A single arginine stood among the lysines and acidic residues of the binding site, on a helix of our target, a BRCT domain from Xenopus laevis DNA topoisomerase 2-binding protein 1-A. Facing it was an antibody Fv.

The target: VYNMAMADVTISCTSLDKETREDVHHYVQIMGGCVYRDLNVSVTHLIAGEVGSKKYLVAASLEKPILLPSWVKELWEKSNQRIIRYSDV

The starting Fv: VH: QVQLVQSGSEVKKPGASVKVSCKASGYTLGGYDISWVRQAPGQGLEWMGWIYSDGGMAKYGNNLQGRVTVTTDTSTATAYMEVRSLTSDDTAVYYCARRPLLYLLKRDEVWGQGTLVTVSS VL: DVVMTQSPLSLPVTLGQPASISCRSSQSLVDDDGDSWLNWFQQRPGQSPRRLIYKASNRDSGVPDRFSGSGSGTTFTLKISRVEAEDVGIYYCMQDLHSPRTFGQGTKVEIK

Here is the predicted structure of the unmutated complex.
């Protein structure tokens, strides 16, 4: 793994359509982060498309950061030059 | 209370482009998806594309063949949809719609009034 | 694309009587949270569409409780318990789990 912009980040997703969730998972993993299906103690950030799901309410009560998918894409765009070298062989 | 106000109707010739605006009044676009839906005369609804209001992930219908671009301008609380290479099959009423912002904790979807685009020679 | 099939396409109803509209999807609409991403819209003559129901059974604010949604997975129903004159229009189901988002053909509800 070459891009480590999200090395300390573990996400779970809620209320996202399938294509958006797959994009979020992909970019988080490329940036060195982890993804979990469930909201568990290891999850540092919840990525949500709307308010009101069970995951959303639990994350809010635990004061975990809740962010839109665009946060992931923005970080990828700022850091994307780092991934090239793994595949240059 | 948020309202979406769309730009006025347009008449275009085949091959031209059209750009429809969708302005949120009374508050910002931030934090939600903005969807574009069209309805040809006497027909059902067709999803065109969507984008998060901050210019993030844009998604489009498969049958649009790269002719549609959706964008936002957060400084003016305005979303745009551009359709290029127009044909008579693109004659329709075009609607914008959005879900409420997360920090408002509302889940209602708001629709613009519609913009008629007529493509004729 | 996920195909959304509505039945019936035309629904003449009597005021005060119940009405029911079915929607079937070609793929499951269940997400990882267990929610079915099926929406119902109403379009009154000459107006923009209005969402009535989201996630199969949740009414939007301001939607009368005579409207109810049910179903999960691939089969869904919109019910109107007692049809009123203002319920005339075209009703669409729509899925927004799979890209692209897709609508049903519409069901035209009109008073006999």
């Amino acid at each position: 793994v070459y891009n480590m912009a999200m090395a300390d980040v573990t996400i779970s997703c809620t209320s996202l359509d399938k294509e958006t969730r797959e994009d979020v998972h992909h970019y988080v993993q490329i940036m060195g982060g982890c993804v979990y299906r469930d909201l568990n103690v290891s999850v540092t950030h919840l990525i949500a498309g709307e308010v009101g799901s069970k995951k959303y309410l639990v994350a809010a009560s635990l004061e975990k950061p809740i962010l839109l998918p665009s946060w992931v894409k923005e970080l990828w765009e700022k850091s994307n030059q780092r991934i090239i070298r793994y595949s240059d062989v | 209370q948020v309202q979406l106000v769309q730009s006025g109707s347009e008449v275009k010739k085949p091959g031209a482009s059209v750009k429809v605006s969708c302005k949120a009044s009374g508050y910002t676009l931030g934090g939600y998806d903005i969807s574009w839906v069209r309805q040809a005369p006497g027909q059902g609804l067709e999803w065109m594309g969507w984008i998060y209001s901050d210019g993030g992930m844009a998604k489009y219908g498969n049958n649009l063949q790269g002719r549609v671009t959706v964008t936002t301008d957060t400084s003016t609380a305005t979303a745009y949809m551009e359709v290029r290479s127009l044909t008579s099959d693109d004659t329709a009423v075009y609607y914008c719609a959005r879900r409420p912002l997360l920090y408002l904790l509302k889940r209602d979807e708001v629709w613009g009034q519609g913009t008629l685009v007529t493509v004729s020679s | 694309d996920v195909v959304m099939t509505q039945s019936p396409l035309s629904l003449p109803v009597t005021l005060g009587q119940p009405a029911s509209i079915s929607c079937r999807s070609s793929q499951s609409l269940v997400d990882d949270d267990g929610d079915s991403w099926l929406n119902w819209f109403q379009q009154r003559p000459g107006q923009s569409p209005r969402r009535l129901i989201y996630k199969a059974s949740n009414r939007d604010s301001g939607v009368p409780d005579r409207f109810s949604g049910s179903g999960s997975g691939t089969t869904f129903t919109l019910k109107i318990s007692r049809v009123e004159a203002e319920d005339v229009g075209i009703y669409y189901c729509m899925q927004d789990l799979h890209s692209p988002r897709t609508f049903g053909q519409g069901t035209k509800v009109e008073i006999k």

Structures and outcomes were computed, not measured, with each effect drawn from comparing predicted interfaces. Every mutant was built on and compared with the parent, the best design up to then. Numbering ran sequentially along each chain, and residues without VH or VL are the target's.

## Mutant 1

We began with VH lysine 59 to histidine and VH leucine 102 to histidine. The lysine, in CDR-H2, touched Glu19 and formed a salt bridge with Asp23; the CDR-H3 leucine lay against Glu50, Val51 and Leu68. The pair was predicted to bind worse. VH His59 hydrogen-bonded to Glu19 but lost the bridge, while VH His102 held no lasting contact. Either could have been responsible.

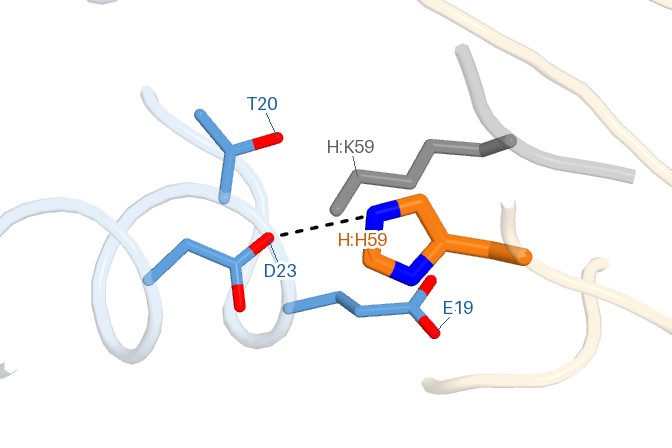
VH lysine 59 to histidine near Glu19 and Asp23, with the old side chain gray, the new orange and the target blue. Each close-up shows one of several predicted models, with close polar atoms joined by dashes; the text counts only contacts that most of the models share.

## Mutant 2

VL aspartate 32 to asparagine altered the CDR-L1 salt-bridge partner of Arg21, our opening arginine. A predicted loss followed. The complex could not be modelled reliably, though the missing charge was a plausible cause.

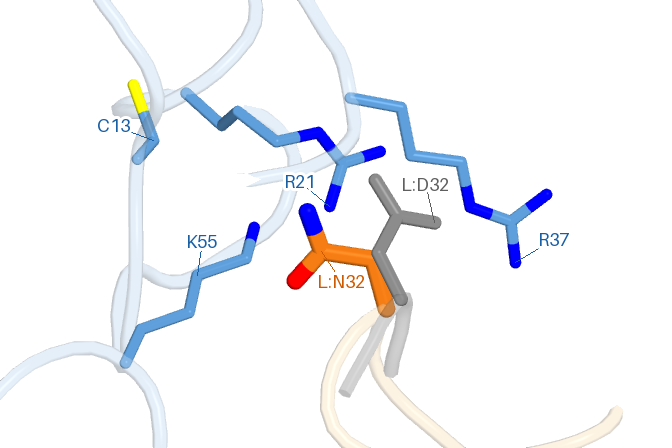
VL aspartate 32 to asparagine, with Arg21, Arg37 and Lys55.

## Mutant 3

VH leucine 105 to phenylalanine changed a CDR-H3 residue that grazed Val51. Predicted binding stayed about level. The ring found no stable partner, suggesting a peripheral position.

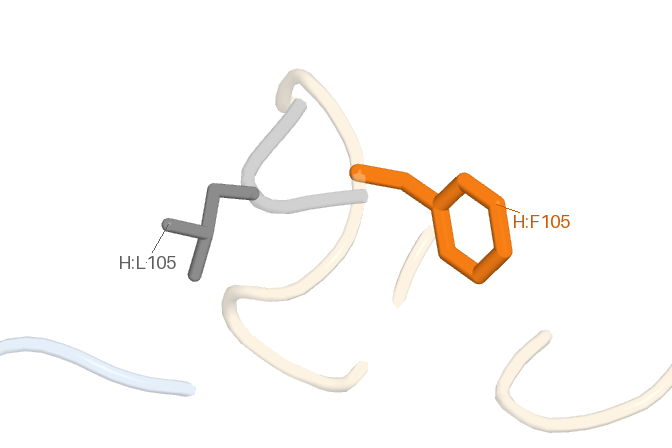
VH leucine 105 to phenylalanine, with the old binder overlaid on the new pose.

## Mutant 4

VH arginine 107 to asparagine came with VL leucine 97 to serine. The arginine brushed Val51, while the CDR-L3 leucine packed against Lys18 and shared a backbone hydrogen bond with it. The predicted loss was large. With no trustworthy pose, neither mutation could be singled out.

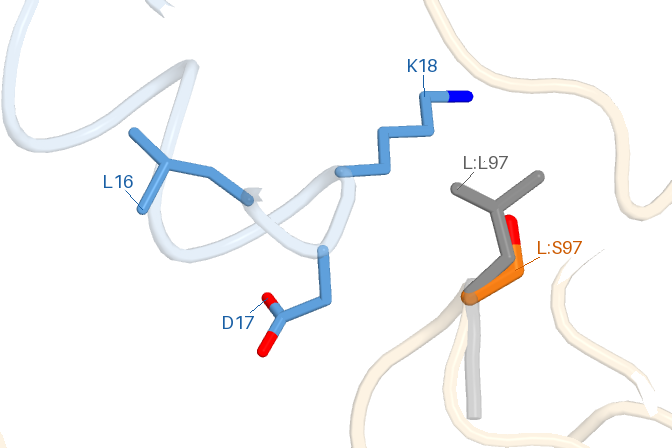
VL leucine 97 to serine, with Leu16, Asp17 and Lys18.

## Mutant 5

VL leucine 97 to tyrosine revisited that contact with Lys18. This mutant was predicted to bind better and became the parent. Tyrosine kept the backbone bond, packed against both Asp17 and Lys18, and hydrogen-bonded to Arg21. A broad ring with a polar tip probably suited these charged neighbours.

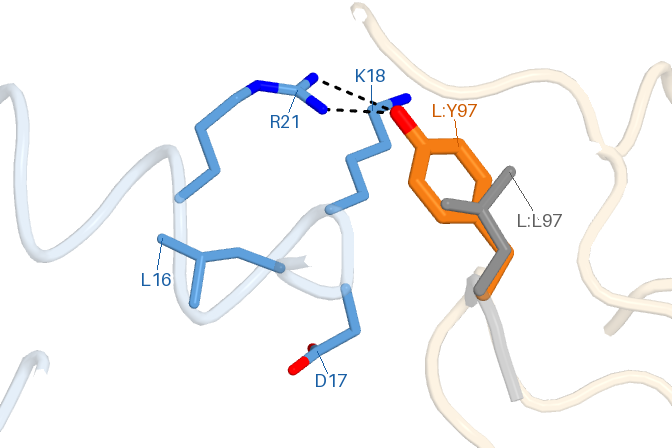
VL leucine 97 to tyrosine, with Asp17, Lys18 and Arg21.

## Mutant 6

Next came VL aspartate 33 to arginine. This CDR-L1 aspartate hydrogen-bonded to Thr14 and the Ser15 backbone and paired with Lys55. The mutant was predicted to bind far worse. Its pose was uncertain, but a bulky cation beside Lys55 would likely be repelled.

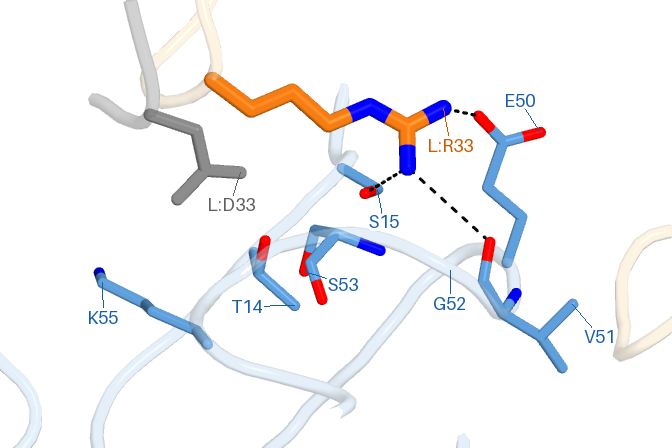
VL aspartate 33 to arginine, with Thr14, Ser15 and Lys55.

## Mutant 7

VL aspartate 33 to glutamate lengthened the same acid by one carbon. The result was a predicted gain, and we carried it forward. Glutamate kept the Thr14 and Ser15 bonds but lost the Lys55 bridge, so the contacts did not explain the improvement.

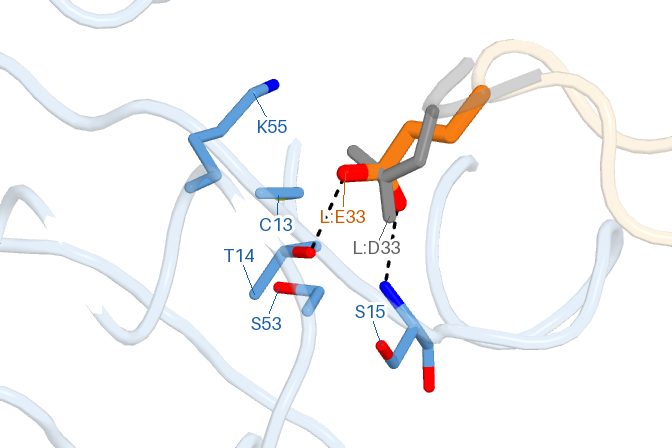
VL aspartate 33 to glutamate, with Thr14, Ser15 and Lys55.

## Mutant 8

VH lysine 59 to leucine replaced the side chain spanning Glu19 and Asp23. It was predicted to bind worse. Leucine merely skimmed Glu19. Like histidine earlier, it lacked the Asp23 bridge, suggesting that this acidic patch favored a long cation.

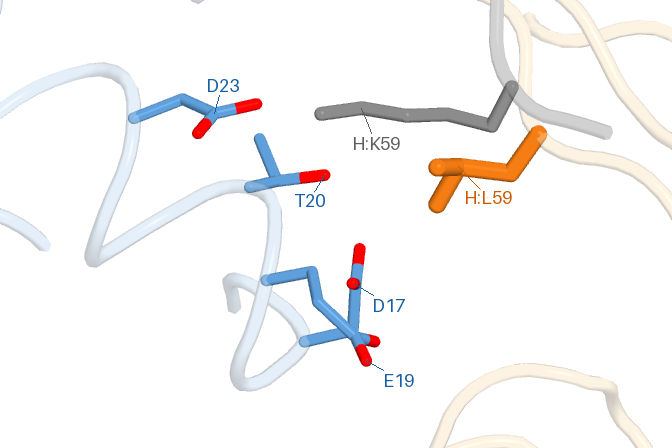
VH lysine 59 to leucine, with Glu19 and Asp23.

## Mutant 9

We combined VH glycine 56 to phenylalanine with VH tyrosine 103 to proline. The CDR-H2 glycine lightly touched Ser70 and Lys73, and the CDR-H3 tyrosine grazed Val51. Predicted binding hardly moved, so the parent stayed. Phenylalanine rested on Glu74 and proline on Val51; their effects may have been small or may have cancelled.

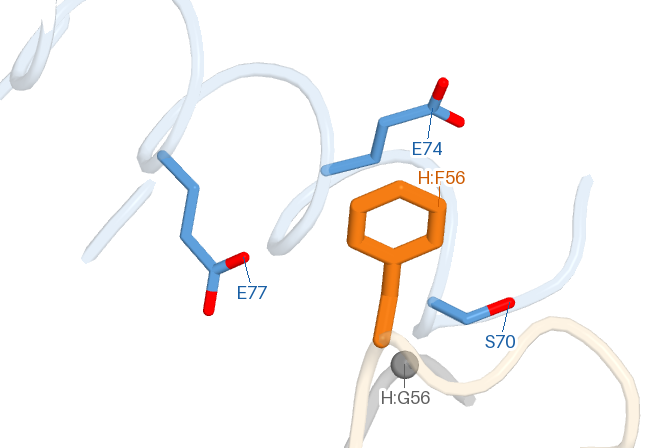
VH glycine 56 to phenylalanine, with Ser70, Glu74 and Glu77.

## Mutant 10

VH glycine 56 to phenylalanine returned beside Ser70 and Lys73, now with VH leucine 29 to serine, at a CDR-H1 position lacking steady target contact. A predicted gain made this the new parent. VH Phe56 packed against Glu74 and its backbone hydrogen-bonded to Lys73, while VH Tyr52 and VH Met57 picked up Ser70. The serine stayed clear of the target. Closer CDR-H2 packing may have helped, but neither mutation was tested alone.

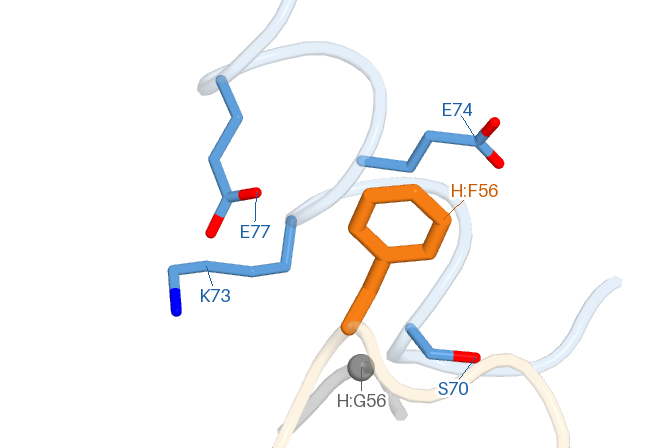
VH glycine 56 to phenylalanine, with Ser70, Lys73 and Glu74.

## Mutant 11

VL lysine 55 to phenylalanine changed the CDR-L2 residue salt-bridged to Glu50. It brought a large predicted loss. The ring hardly reached Glu50, and both the Arg21 bridge and the hydrogen bond to Lys73 disappeared. The charge pair may have steadied the whole interface.

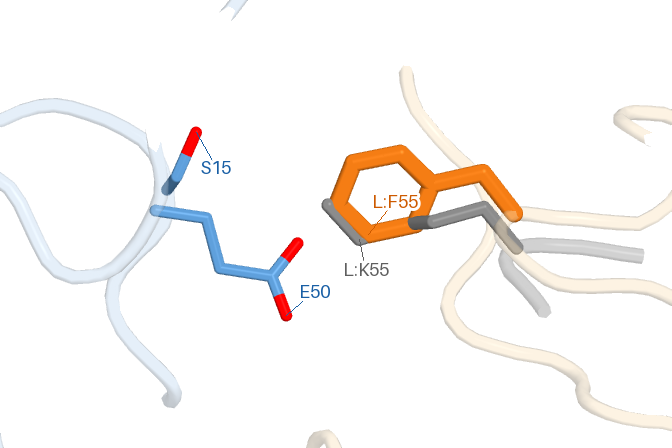
VL lysine 55 to phenylalanine, with Ser15 and Glu50.

## Mutant 12

VH tyrosine 103 to phenylalanine removed the hydroxyl from a residue that now hydrogen-bonded to the Ile66 backbone. Predicted binding was essentially unchanged. The ring brushed Val51, Tyr56 and Ile66, and the bond seemed dispensable.

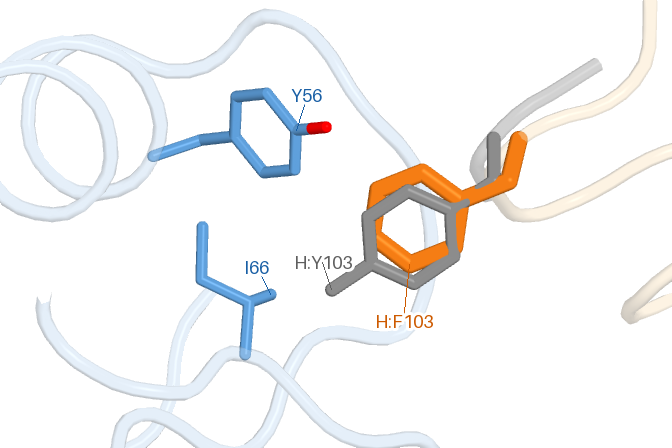
VH tyrosine 103 to phenylalanine, with Tyr56 and Ile66.

## Mutant 13

VH tyrosine 103 to proline was joined by VL arginine 101 to tyrosine. The old tyrosine bonded to Ile66; the CDR-L3 arginine had no regular target partner. Together they were predicted to bind worse. VL Tyr101 hydrogen-bonded to Asp17, but proline made no lasting contact, and VH Leu101 lost Gly49 and its backbone bond with Val51. A shift in CDR-H3 was one possible cause, attributable to neither mutation alone.

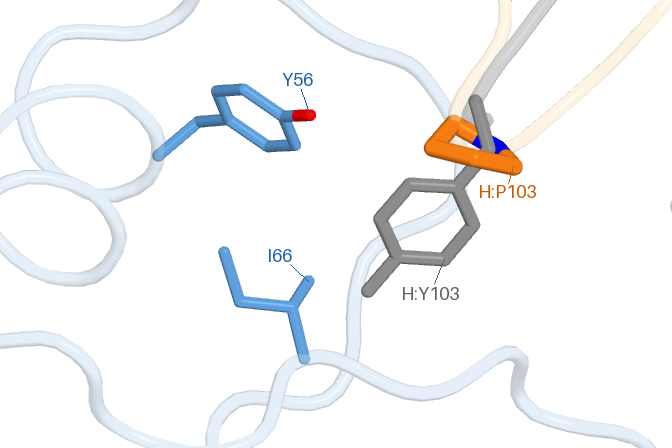
VH tyrosine 103 to proline, with Tyr56 and Ile66.

## Mutant 14

VH glycine 31 to asparagine added a side chain where CDR-H1 just reached Leu68. This gave a predicted loss. Asparagine packed against Leu68, yet VH Leu101 again lost Gly49 and Val51, and VH Met57 left Ser70. The extra bulk perhaps displaced neighbouring loops.

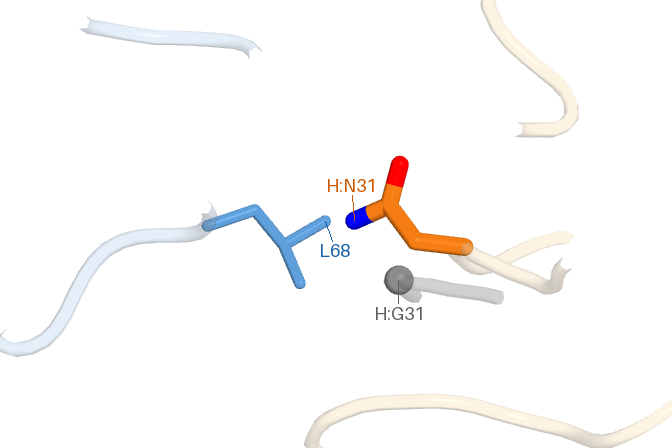
VH glycine 31 to asparagine, with Leu68.

## Mutant 15

VH phenylalanine 56 to histidine accompanied VL tyrosine 97 to glutamate. The former ring sat by Lys73 and Glu74, the latter by Asp17, Lys18 and Arg21. The combination was predicted to bind much worse. Histidine kept only Glu74, and glutamate only Arg21, now through a salt bridge. That bridge apparently could not offset the combined loss of packing and backbone bonds.

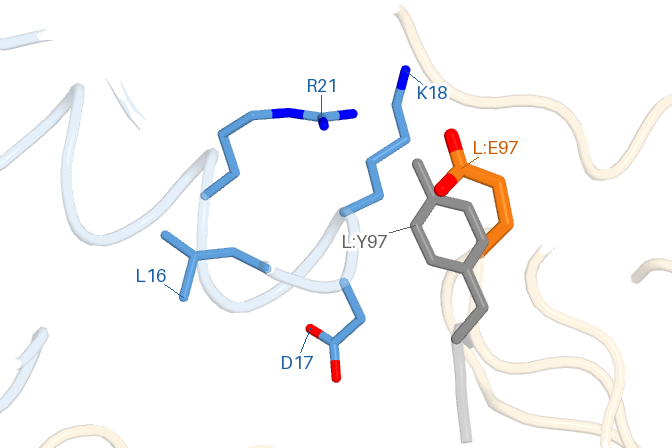
VL tyrosine 97 to glutamate, with Asp17, Lys18 and Arg21.

## Mutant 16

We paired VH methionine 57 to proline with VL aspartate 96 to asparagine. The methionine lay across Pro69, Ser70 and Lys73; the aspartate grazed Asp17. A large predicted loss resulted. Asparagine still grazed Asp17, but proline only brushed Thr20, and VH Tyr52 lost Leu68 and Ser70. Proline may have distorted CDR-H2, although it was not tested separately.

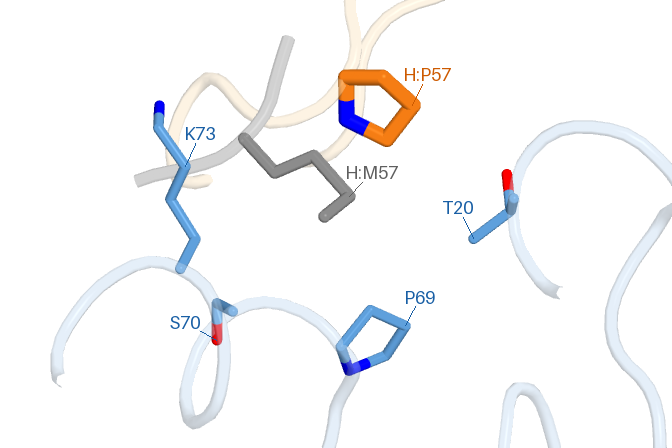
VH methionine 57 to proline, with Thr20, Pro69, Ser70 and Lys73.

## Mutant 17

VH phenylalanine 56 to glutamate exchanged the ring resting on Glu74 for an acid. It was predicted to bind far worse. The backbone bond to Lys73 survived, but the carboxylate sat near Glu74 and Glu77, making repulsion the likely reason.

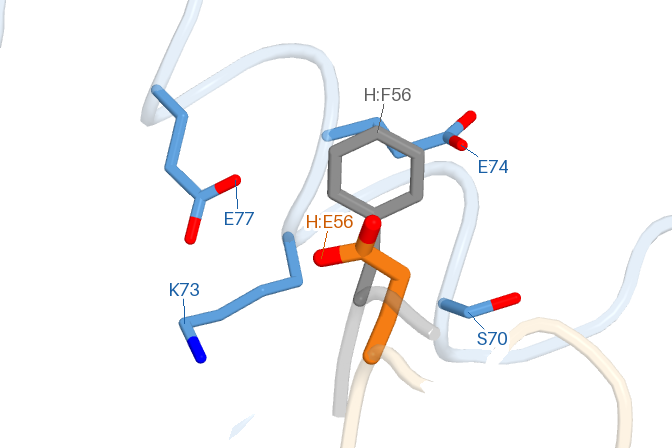
VH phenylalanine 56 to glutamate, with Lys73, Glu74 and Glu77.

## What the target favored

The best design was mutant 10, with a confidently modelled interface and a large predicted gain over the start. It carried VL leucine 97 to tyrosine, VL aspartate 33 to glutamate, VH leucine 29 to serine and VH glycine 56 to phenylalanine.

Its sequence: VH: QVQLVQSGSEVKKPGASVKVSCKASGYTSGGYDISWVRQAPGQGLEWMGWIYSDGFMAKYGNNLQGRVTVTTDTSTATAYMEVRSLTSDDTAVYYCARRPLLYLLKRDEVWGQGTLVTVSS VL: DVVMTQSPLSLPVTLGQPASISCRSSQSLVDDEGDSWLNWFQQRPGQSPRRLIYKASNRDSGVPDRFSGSGSGTTFTLKISRVEAEDVGIYYCMQDYHSPRTFGQGTKVEIK

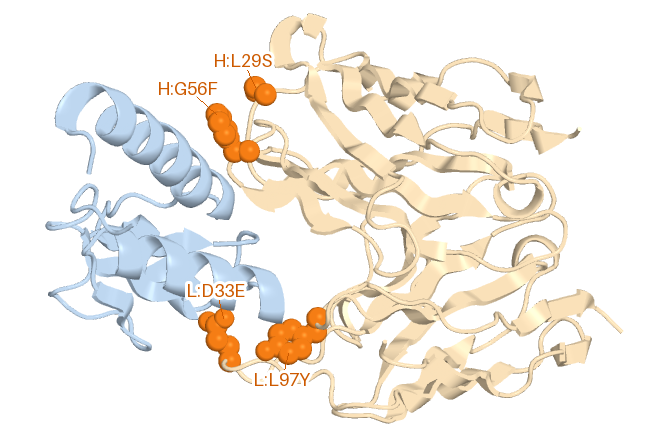
The final complex, with the target pale blue, the Fv pale orange and the mutated side chains as orange spheres.

The predictions favored complementary charges: an acid at VL 32 for Arg21, and lysines at VL 55 for Glu50 and VH 59 for Asp23. They preferred glutamate at VL 33, hydrogen-bonding to Thr14 and Ser15, and tyrosine at VL 97, spanning Asp17, Lys18 and Arg21.

Hydrophobic side chains supplied much of the remaining modelled interface. VH Tyr52, VH Phe56 and VH Met57 covered the stretch from Leu68 to Glu74, VH Leu101 and VH Leu102 flanked Leu68, and VL Trp37 lay along Ser15 to Asp17. VH 103 and VH 105 both tolerated phenylalanine.

The predictions argued against arginine at VL 33, an acid at VH 56, and neutral replacements for the three salt-bridging residues. They also discouraged asparagine at VH 31 and, less certainly, proline at VH 57. New contacts tended to bring no predicted gain when existing backbone hydrogen bonds were lost along the way.